# A minibinder on the strand and helices of a Bacillota alpha/beta hydrolase

The binder covered an exposed beta strand of an alpha/beta hydrolase from Bacillota, along with the helices on either side. This 66-residue minibinder laid its second strand beside the target's, set a helix against each flank, and ran its C-terminal tail toward nearby loops. All structures and shifts in binding described here came from computation, with no experimental confirmation.

Target sequence: MKTTKFYLAKIPVIIWSVESDKVFIYVHGKMSNKESAKLFASIAQSRGYQTISFDLPEHGERKDENYRCNVFNGVFDLRQISAYALANWKTVSLYACSLGAYFSLQAYKDCINCRYGISYQKYV

Starting binder: MKVYLLRGDNGNISIGVSKEEALDALEIMKEQDPDVKVTIEPVEDDDEEAIEVFKEKFKKEFGDYL

Predicted starting complex, target first:
């Protein structure tokens, strides 16, 4: 499966699968990392989706950073990933595991207050 | 605008922007975990109460990350 690795600012990122107009943001759970998206990405690819995964604070490549895994930092990073995804794919969906699900629901609530900025750009 | 919140009883979620993405997400979740029971809830974009109810089940486990 094709992978592209890069850093969005300081956030380690993997984009999985061949290019498509549609993507899932994958948010990993506790004790995990961006590579845990491999099984999800392979199944999603069979349905024509790319997957973008990233390391949460204190996880994967980020264990030595002075950037704690709390809701504020996790939501901030997820917002950066979401903005990137909305700029690069026509359709953006999300899949999240346990801790990642908690952060994603917090980010979604905050993004409702700012949603026209993100959603409007995708639907105008 | 509606989004679709999918909750698996295995602790995983998905958020789809349309019915098509929600149905695809459902199939992907079931392929990963064939025994998962998934609920799908269409939510209007201004329905903060429905989203808050949906996430309350995670607060017990992860509230310490505040």
């Amino acid at each position: 499966m094709k992978t592209t690795k890069f850093y969005l600012a300081k956030i380690p990122v993997i984009i999985w699968s061949v290019e498509s107009d549609k993507v899932f943001i994958y948010v990993h759970g506790k004790m995990s990392n961006k590579e845990s998206a491999k099984l999800f990405a392979s199944i999603a690819q069979s349905r024509g989706y790319q997957t973008i995964s990233f390391d949460l604070p204190e996880h994967g490549e980020r264990k030595d950073e002075n950037y704690r895994c709390n809701v504020f930092n996790g939501v901030f990073d997820l917002r950066q990933i979401s903005a990137y995804a909305l700029a690069n794919w026509k359709t953006v969906s999300l899949y999240a595991c346990s801790l990642g699900a908690y952060f994603s629901l917090q980010a979604y609530k905050d993004c409702i207050n700012c949603r026209y900025g993100i959603s409007y750009q995708k639907y105008v | 605008m509606k989004v679709y919140l999918l909750r698996g009883d295995n602790g995983n979620i998905s958020i789809g922007v349309s019915k098509e993405e929600a149905l695809d997400a459902l199939e992907i979740m079931k392929e990963q975990d064939p025994d998962v029971k998934v609920t799908i809830e269409p939510v209007e974009d201004d329905d903060e109460e429905a989203i808050e109810v949906f996430k309350e089940k995670f607060k017990k486990e992860f509230g310490d990350y505040l």

Each round changed the best design so far and was judged against it. Residues belong to the binder unless identified as the target's.

## The tail and the periphery

Round 1 put lysine in place of Glu48 and asparagine in place of Leu66. Glu48 had grazed the target's Asn113, and Leu66, at the tail's tip, its Val71, Phe72 and Tyr102. The pair was predicted to stabilize the complex and was kept. Lys48 found no lasting partner, while Asn66 hydrogen-bonded to the target's Tyr102. A polar group probably suited that hydroxyl better than a loosely placed leucine had.

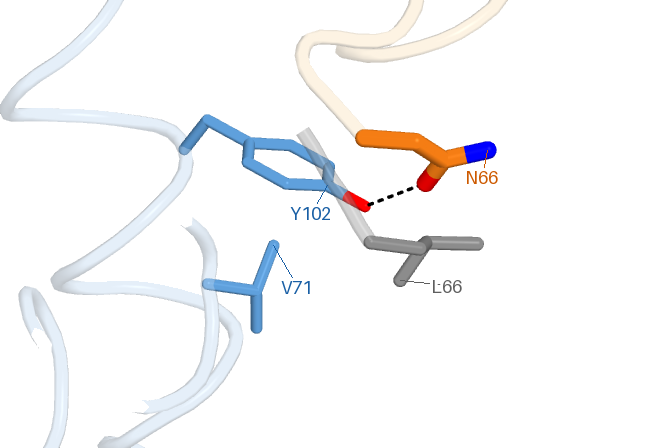
Asparagine in place of Leu66 near the target's Val71 and Tyr102, with the old side chain gray, the new one orange and target residues blue. These views use one predicted model apiece and draw its polar contacts as dashes; the description keeps to bonds found in a majority of the models.

Round 2 placed glutamate at Lys19, in the first helix, and leucine in place of Asp46, in a loop. Neither original residue had steady target contact. The modelled interface improved, and both changes were carried forward. The new side chains also stayed clear, but the pose shifted: Val17 reached the target's Val92, and Phe62 its Ser98 and Leu99. Any benefit seemed indirect.

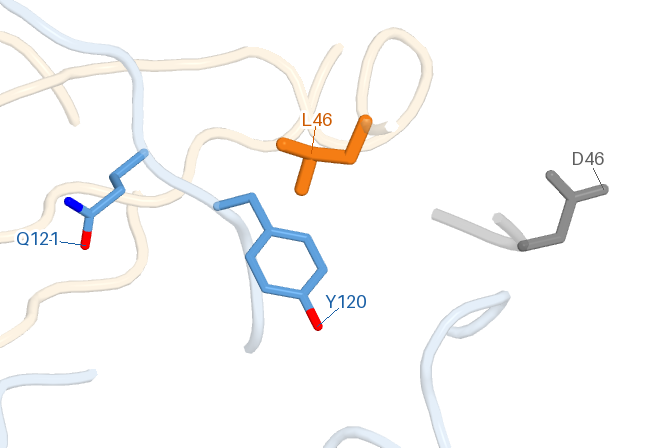
Leucine in place of Asp46 near the target's Tyr120 and Gln121, with the old binder superimposed on the new pose.

## The first helix

In round 3, methionine went in place of Ala25, which rested on the target's Phe24, and glutamine in place of Glu41, a third-strand residue off the interface. The variant was predicted to bind far worse and was dropped. Gln41 remained out of contact. Met25 touched the target's Phe24, Phe40 and Tyr95, but the binder shifted and lost packing at Ser14, Val17 and Asp24. The longer side chain may have wedged the surfaces apart.

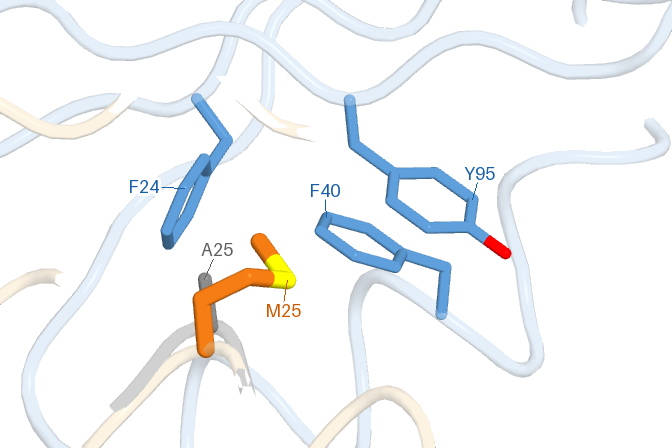
Methionine in place of Ala25, with the target's Phe24, Phe40 and Tyr95.

Round 4 tried valine in place of Ile28 and arginine in place of Glu31. Ile28 nestled among the target's Phe24, Phe40, Ile43, Ala44 and Arg47, while Glu31 leaned on that same Ile43. The modelled interface deteriorated, so neither stayed. Arg31 added a hydrogen bond to the target's Ser46, but Val28 reached only its Phe40 and Ile43. One carbon shorter, valine probably underfilled this hydrophobic pocket.

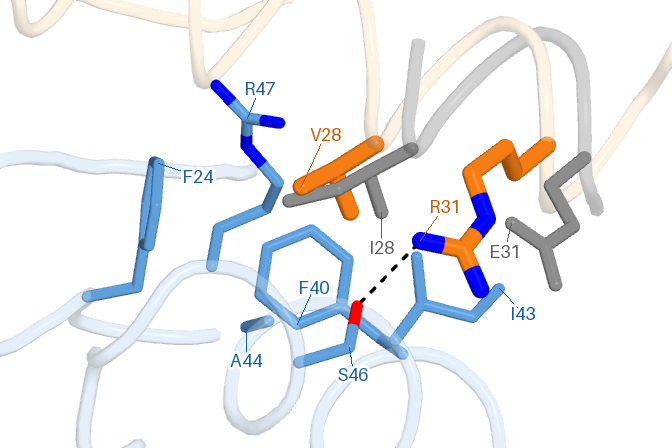
Valine in place of Ile28 and arginine in place of Glu31, with the target's Phe24, Phe40, Ile43, Ala44, Ser46 and Arg47.

Valine in place of Ile28 returned in round 5, with arginine in place of Glu21, which lay against the target's Tyr49 and Thr91. This combination was predicted to destabilize the complex severely and was discarded. Val28 lost the same contacts as before. Arg21 kept the old neighbors but approached the target's Lys22, so repulsion between positive charges may have compounded the poor packing.

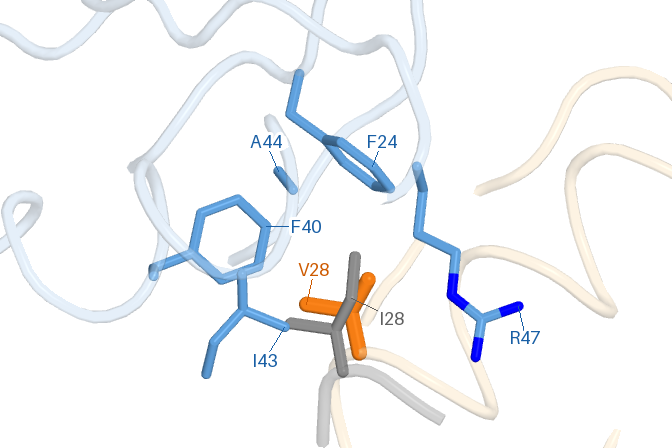
Valine in place of Ile28, with the target's Phe24, Phe40, Ile43, Ala44 and Arg47.

## The binder's sheet and loops

Round 6 introduced leucine in place of Arg7, a first-strand residue without target contact, and glutamate in place of Tyr65. That tail tyrosine touched the target's Lys30, Cys69, Leu99 and Phe103 and made a backbone hydrogen bond with its Val71. Predicted binding was worse, and the pair was rejected. Neither new residue held onto the target. A charged side chain was presumably a poor substitute for a ring on this largely nonpolar patch.

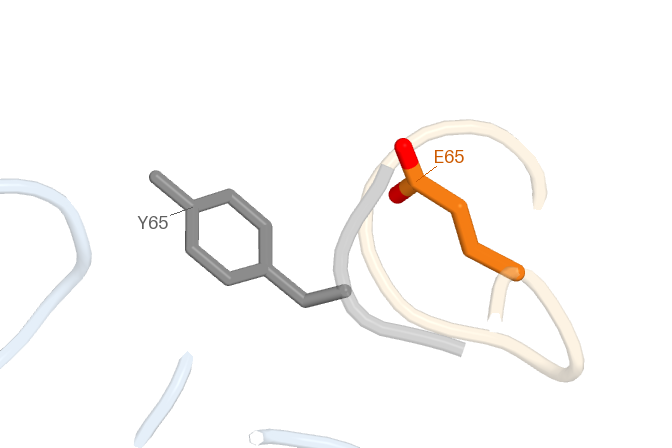
Glutamate in place of Tyr65, with the old binder overlaid on the new pose and no target residue near enough to draw.

Round 7 brought glutamine in place of both Asn12 and the noncontacting Leu46. Asn12, on the paired strand, hydrogen-bonded to the target's Tyr95 and lay against its Cys97. The modelled interface was essentially unchanged, and the best design so far stood. Gln12 preserved those interactions, suggesting that either amide fitted, and Gln46 had no steady contact.

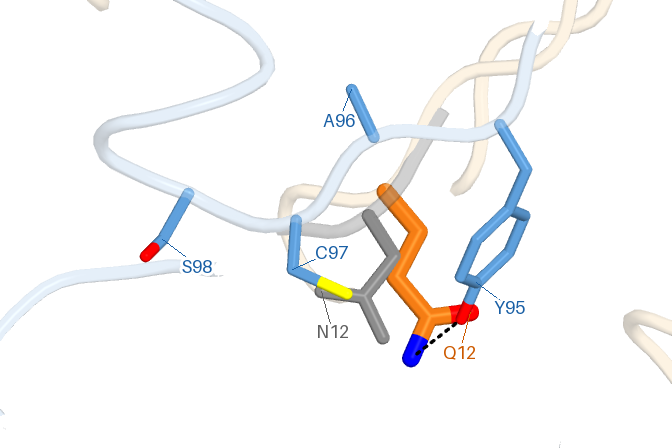
Glutamine in place of Asn12, beside the target's Tyr95, Ala96, Cys97 and Ser98.

Round 8 restored two starting residues: aspartate in place of Leu46, which was off the interface, and leucine in place of Asn66, which bonded to the target's Tyr102. The reversal was predicted to destabilize the complex and was not kept. Neither residue made steady contact, and Tyr65 slipped off the target's Cys69 and Phe103. A polar tip may have helped seat the tail, although Asp46 could also have contributed to the loss.

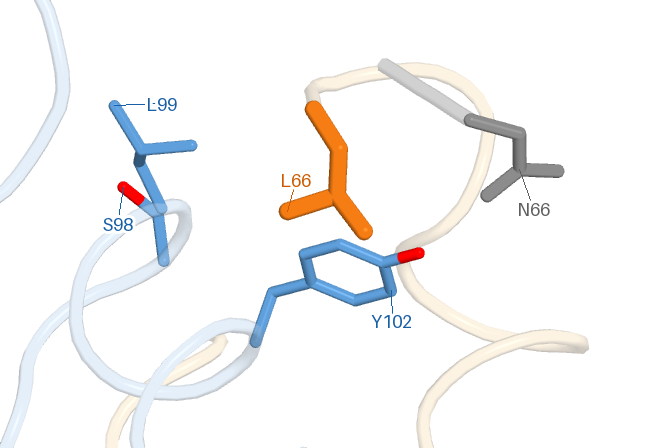
Leucine in place of Asn66 near the target's Ser98, Leu99 and Tyr102, with the old binder overlaid on the new pose.

In round 9, lysine went in place of Leu6, a first-strand residue with no target partner, and alanine in place of Gly16, which brushed the target's Ser93. The modelled interface deteriorated sharply, and both were abandoned. Their own contacts stayed the same, yet the pose moved and Ser14 and Val17 lost packing. Disturbance of the binder's fold was one possible cause.

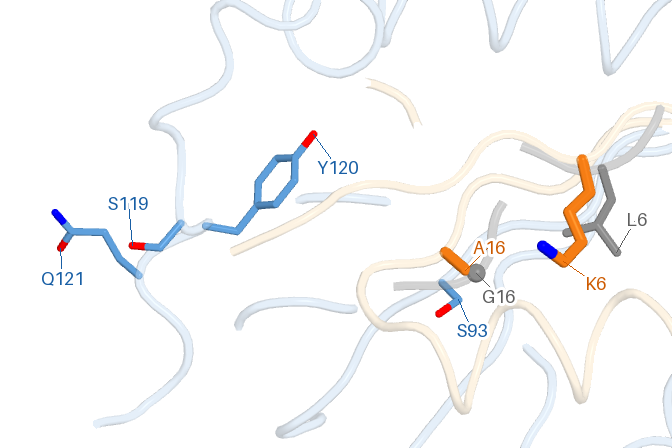
Alanine in place of Gly16 and lysine in place of Leu6, with the target's Ser93, Ser119, Tyr120 and Gln121.

Round 10 combined tyrosine in place of Leu6 with glutamine in place of Glu41, both at positions lacking steady target contact. This variant was predicted to bind much worse and was set aside. The new residues made no contact either, but Phe58 came away from the target's Ala101 and Leu105. Leu6 may have supported the fold, though Gln41 had also appeared in the large setback of round 3.

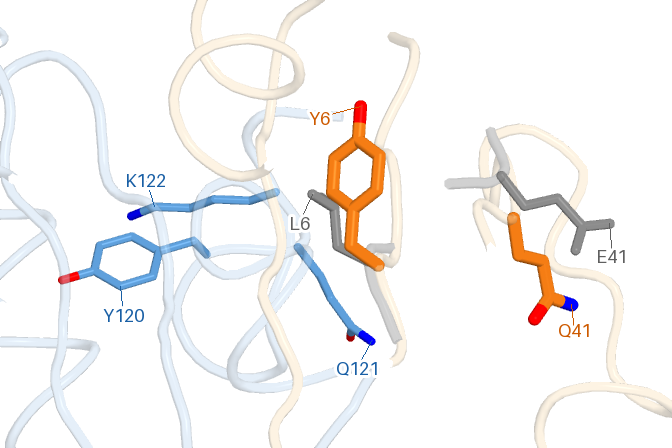
Glutamine in place of Glu41 and tyrosine in place of Leu6, near the target's Tyr120, Gln121 and Lys122.

Round 11 put alanine in place of Ser14 and glutamate in place of the noncontacting Lys48. Ser14 touched the target's Tyr95 and hydrogen-bonded to the backbone of its Leu94. The variant was predicted to bind better and became the best design so far. Ala14 kept the ring contact while giving up the hydrogen bond, and Val17 gained a backbone hydrogen bond to the target's Ser93. A small nonpolar group may have let the strands settle together. Glu48 touched nothing steadily, and since opposite changes there had each accompanied a gain, that position probably mattered little.

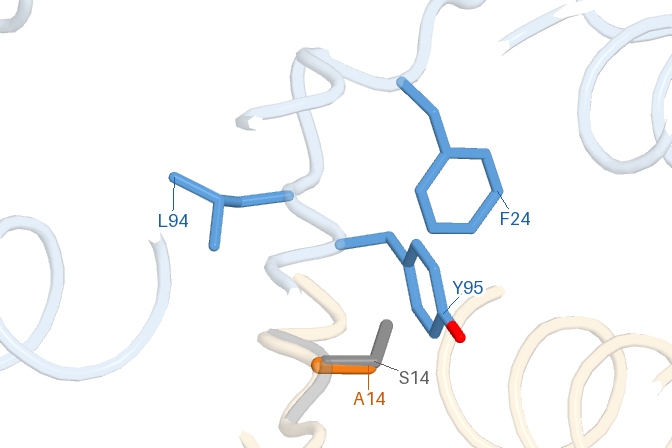
Alanine in place of Ser14, with the target's Phe24, Leu94 and Tyr95.

## The rim of the interface

Round 12 tested lysine in place of Glu27, which lay against the target's Arg47, and leucine in place of Lys59, a second-helix residue on its Tyr102. The pair was predicted to destabilize the complex and was dropped. Leu59 kept its contact, whereas Lys27 hardly reached the arginine, plausibly because like charges repelled.

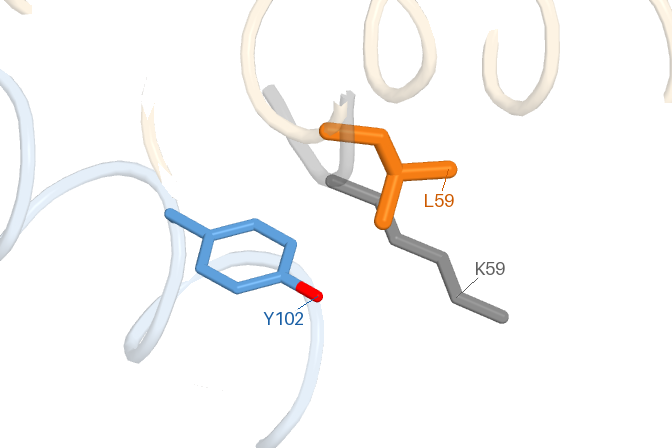
Leucine in place of Lys59, against the target's Tyr102.

Round 13 used isoleucine in place of Glu20, which formed a salt bridge with the target's Lys22, and tryptophan in place of Tyr65, which held the tail near its Val71. The modelled interface deteriorated, and neither was retained. Ile20 lost the bridge and merely grazed the target's Tyr49. Trp65 packed on the target's Cys69, Asn70, Leu99 and Phe103 but lacked the backbone bond to Val71. The larger ring may have displaced the tail, though either loss could have mattered.

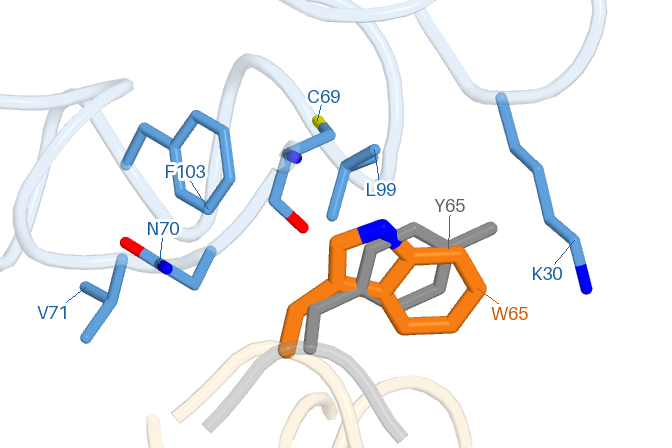
Tryptophan in place of Tyr65, with the target's Lys30, Cys69, Asn70, Val71, Leu99 and Phe103.

## The paired strand and its flanks

Round 14 put proline in place of Ile13 and phenylalanine in place of Met29. Ile13 paired its backbone with the target's Ala96 and touched its Ala101 and Leu105, while Met29 rested on its Tyr95. Predicted binding was far worse, and the variant was discarded. No reliable pose emerged, so its contacts were unknown. Proline lacks a backbone NH and may have broken the strand pairing, but the bulky Phe29 could not be ruled out.

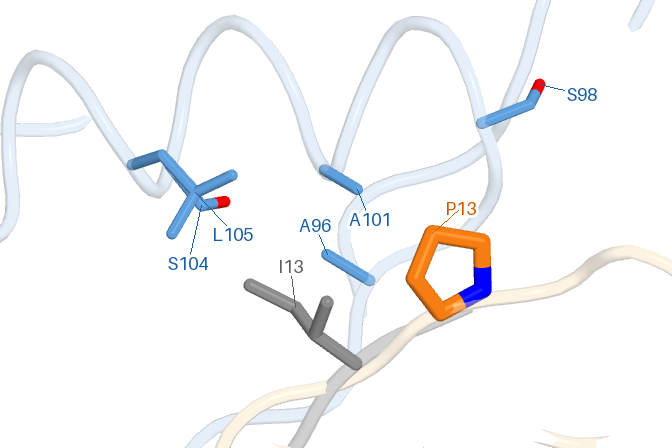
Proline in place of Ile13, overlaid on the earlier design's pose, with the target's Ala96, Ser98, Ala101, Ser104 and Leu105.

In round 15, threonine went in place of Ala14, beside the target's Tyr95, and serine in place of Val43, a loop residue on its Tyr108 and Ile112. The changes were predicted to destabilize the complex greatly and were rejected. Thr14 touched the target's Phe24 instead, Ser43 only skimmed its Tyr116, and Val17 and Glu20 lost their partners. Crowding at the strand and lost hydrophobic packing in the loop were both plausible causes.

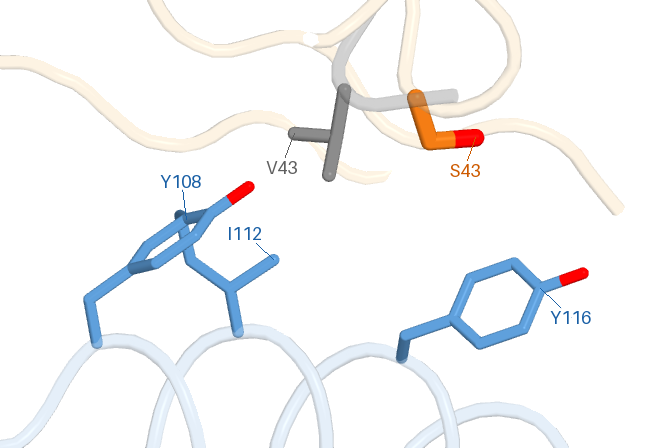
Serine in place of Val43, with the target's Tyr108, Ile112 and Tyr116.

Round 16 paired tryptophan in place of Lys55, which brushed the target's Leu105 and Lys109, with aspartate in place of Asn66, bonded to its Tyr102. Predicted binding held about level, so the best design so far remained. Asp66 kept the hydrogen bond. Trp55 spread over the target's Tyr102, Leu105 and Gln106, but Lys59 lost its contact there, perhaps cancelling any gain.

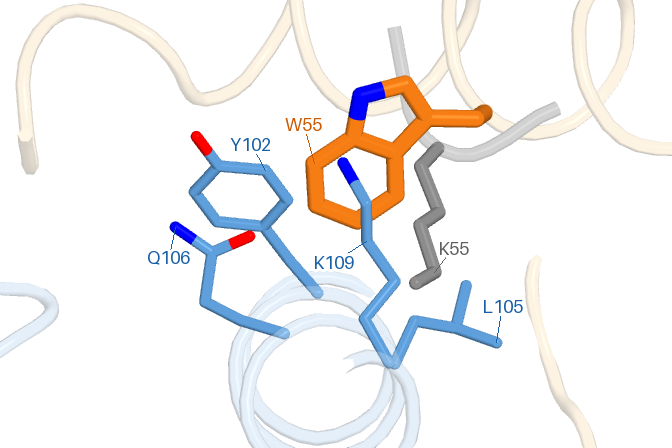
Tryptophan in place of Lys55, with the target's Tyr102, Leu105, Gln106 and Lys109.

Round 17 tried threonine in place of Ile15 and arginine in place of the lightly engaged Lys55. Ile15 paired its backbone with the target's Leu94 and packed against that residue and its Tyr108. The variant was predicted to bind worse and was not adopted. Thr15 kept the pairing and added a hydrogen bond, but lost the packing. Arg55 bonded to the target's Gln106 while sitting close to its positive Lys109. The new polar bonds apparently did not repay the lost nonpolar contact and the possible repulsion.

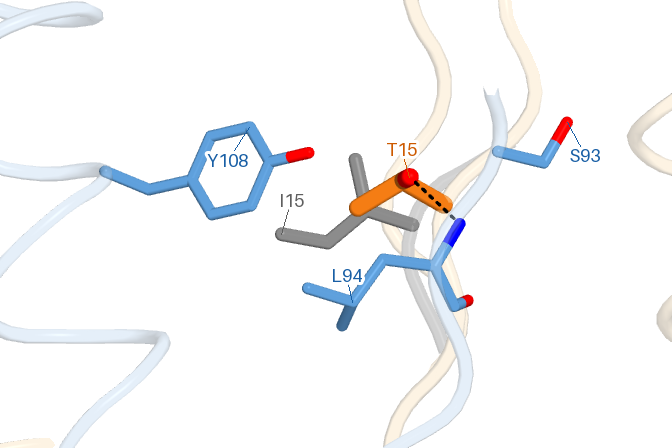
Threonine in place of Ile15, with the target's Ser93, Leu94 and Tyr108.

Round 18 brought serine in place of Asp24 and tyrosine in place of Phe54. Asp24 formed a salt bridge with the target's Arg47 and a hydrogen bond with its Tyr49, while Phe54 lay on its Leu105. The modelled interface neither improved nor deteriorated appreciably, and the changes were not kept. Ser24 retained the hydrogen bond and Tyr54 the packing. Glu27 took over the bridge to the arginine, which probably compensated.

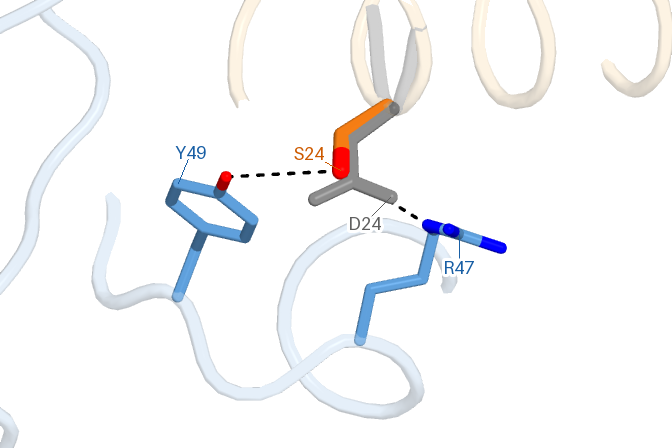
Serine in place of Asp24, with the target's Arg47 and Tyr49.

## The whole interface

The best design overall came from round 11. It was predicted to bind far better than the start, with a confidently modelled interface, and differed by Ala14, Glu19, Leu46 and Asn66.

Final binder: MKVYLLRGDNGNIAIGVSEEEALDALEIMKEQDPDVKVTIEPVEDLDEEAIEVFKEKFKKEFGDYN

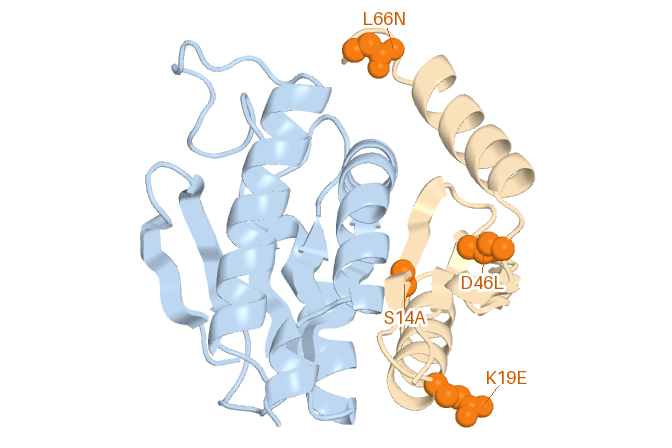
The final complex, with the target pale blue, the binder pale orange and side chains that differ from the start as orange spheres.

Because changes came in pairs, preferences at single positions were inferences. At the center, the predictions favored an unbroken strand, with Gly11, Ile13 and Ile15 bonded to the backbone of the target's Ser98, Ala96 and Leu94. That strand suited an amide at position 12, hydrophobic side chains at 13 and 15, and alanine at 14.

On one flank, the predictions favored a small residue at 25, isoleucine filling the pocket at 28, and acidic residues near the target's Lys22 and Arg47. On the other, they favored Val43 against the target's Tyr108 and Ile112, with aromatic rings at 54, 58 and 62 along the stretch from its Ser98 to Leu105. The tail fared best with tyrosine at 65 and asparagine or aspartate at 66.

The predictions argued against proline in the paired strand, positive charges facing the target's basic residues, polar replacements for hydrophobic contacts, and extra bulk in tight spots. They also advised caution at Leu6, Gly16 and Glu41, where changes accompanied large losses despite little or no direct contact with the target.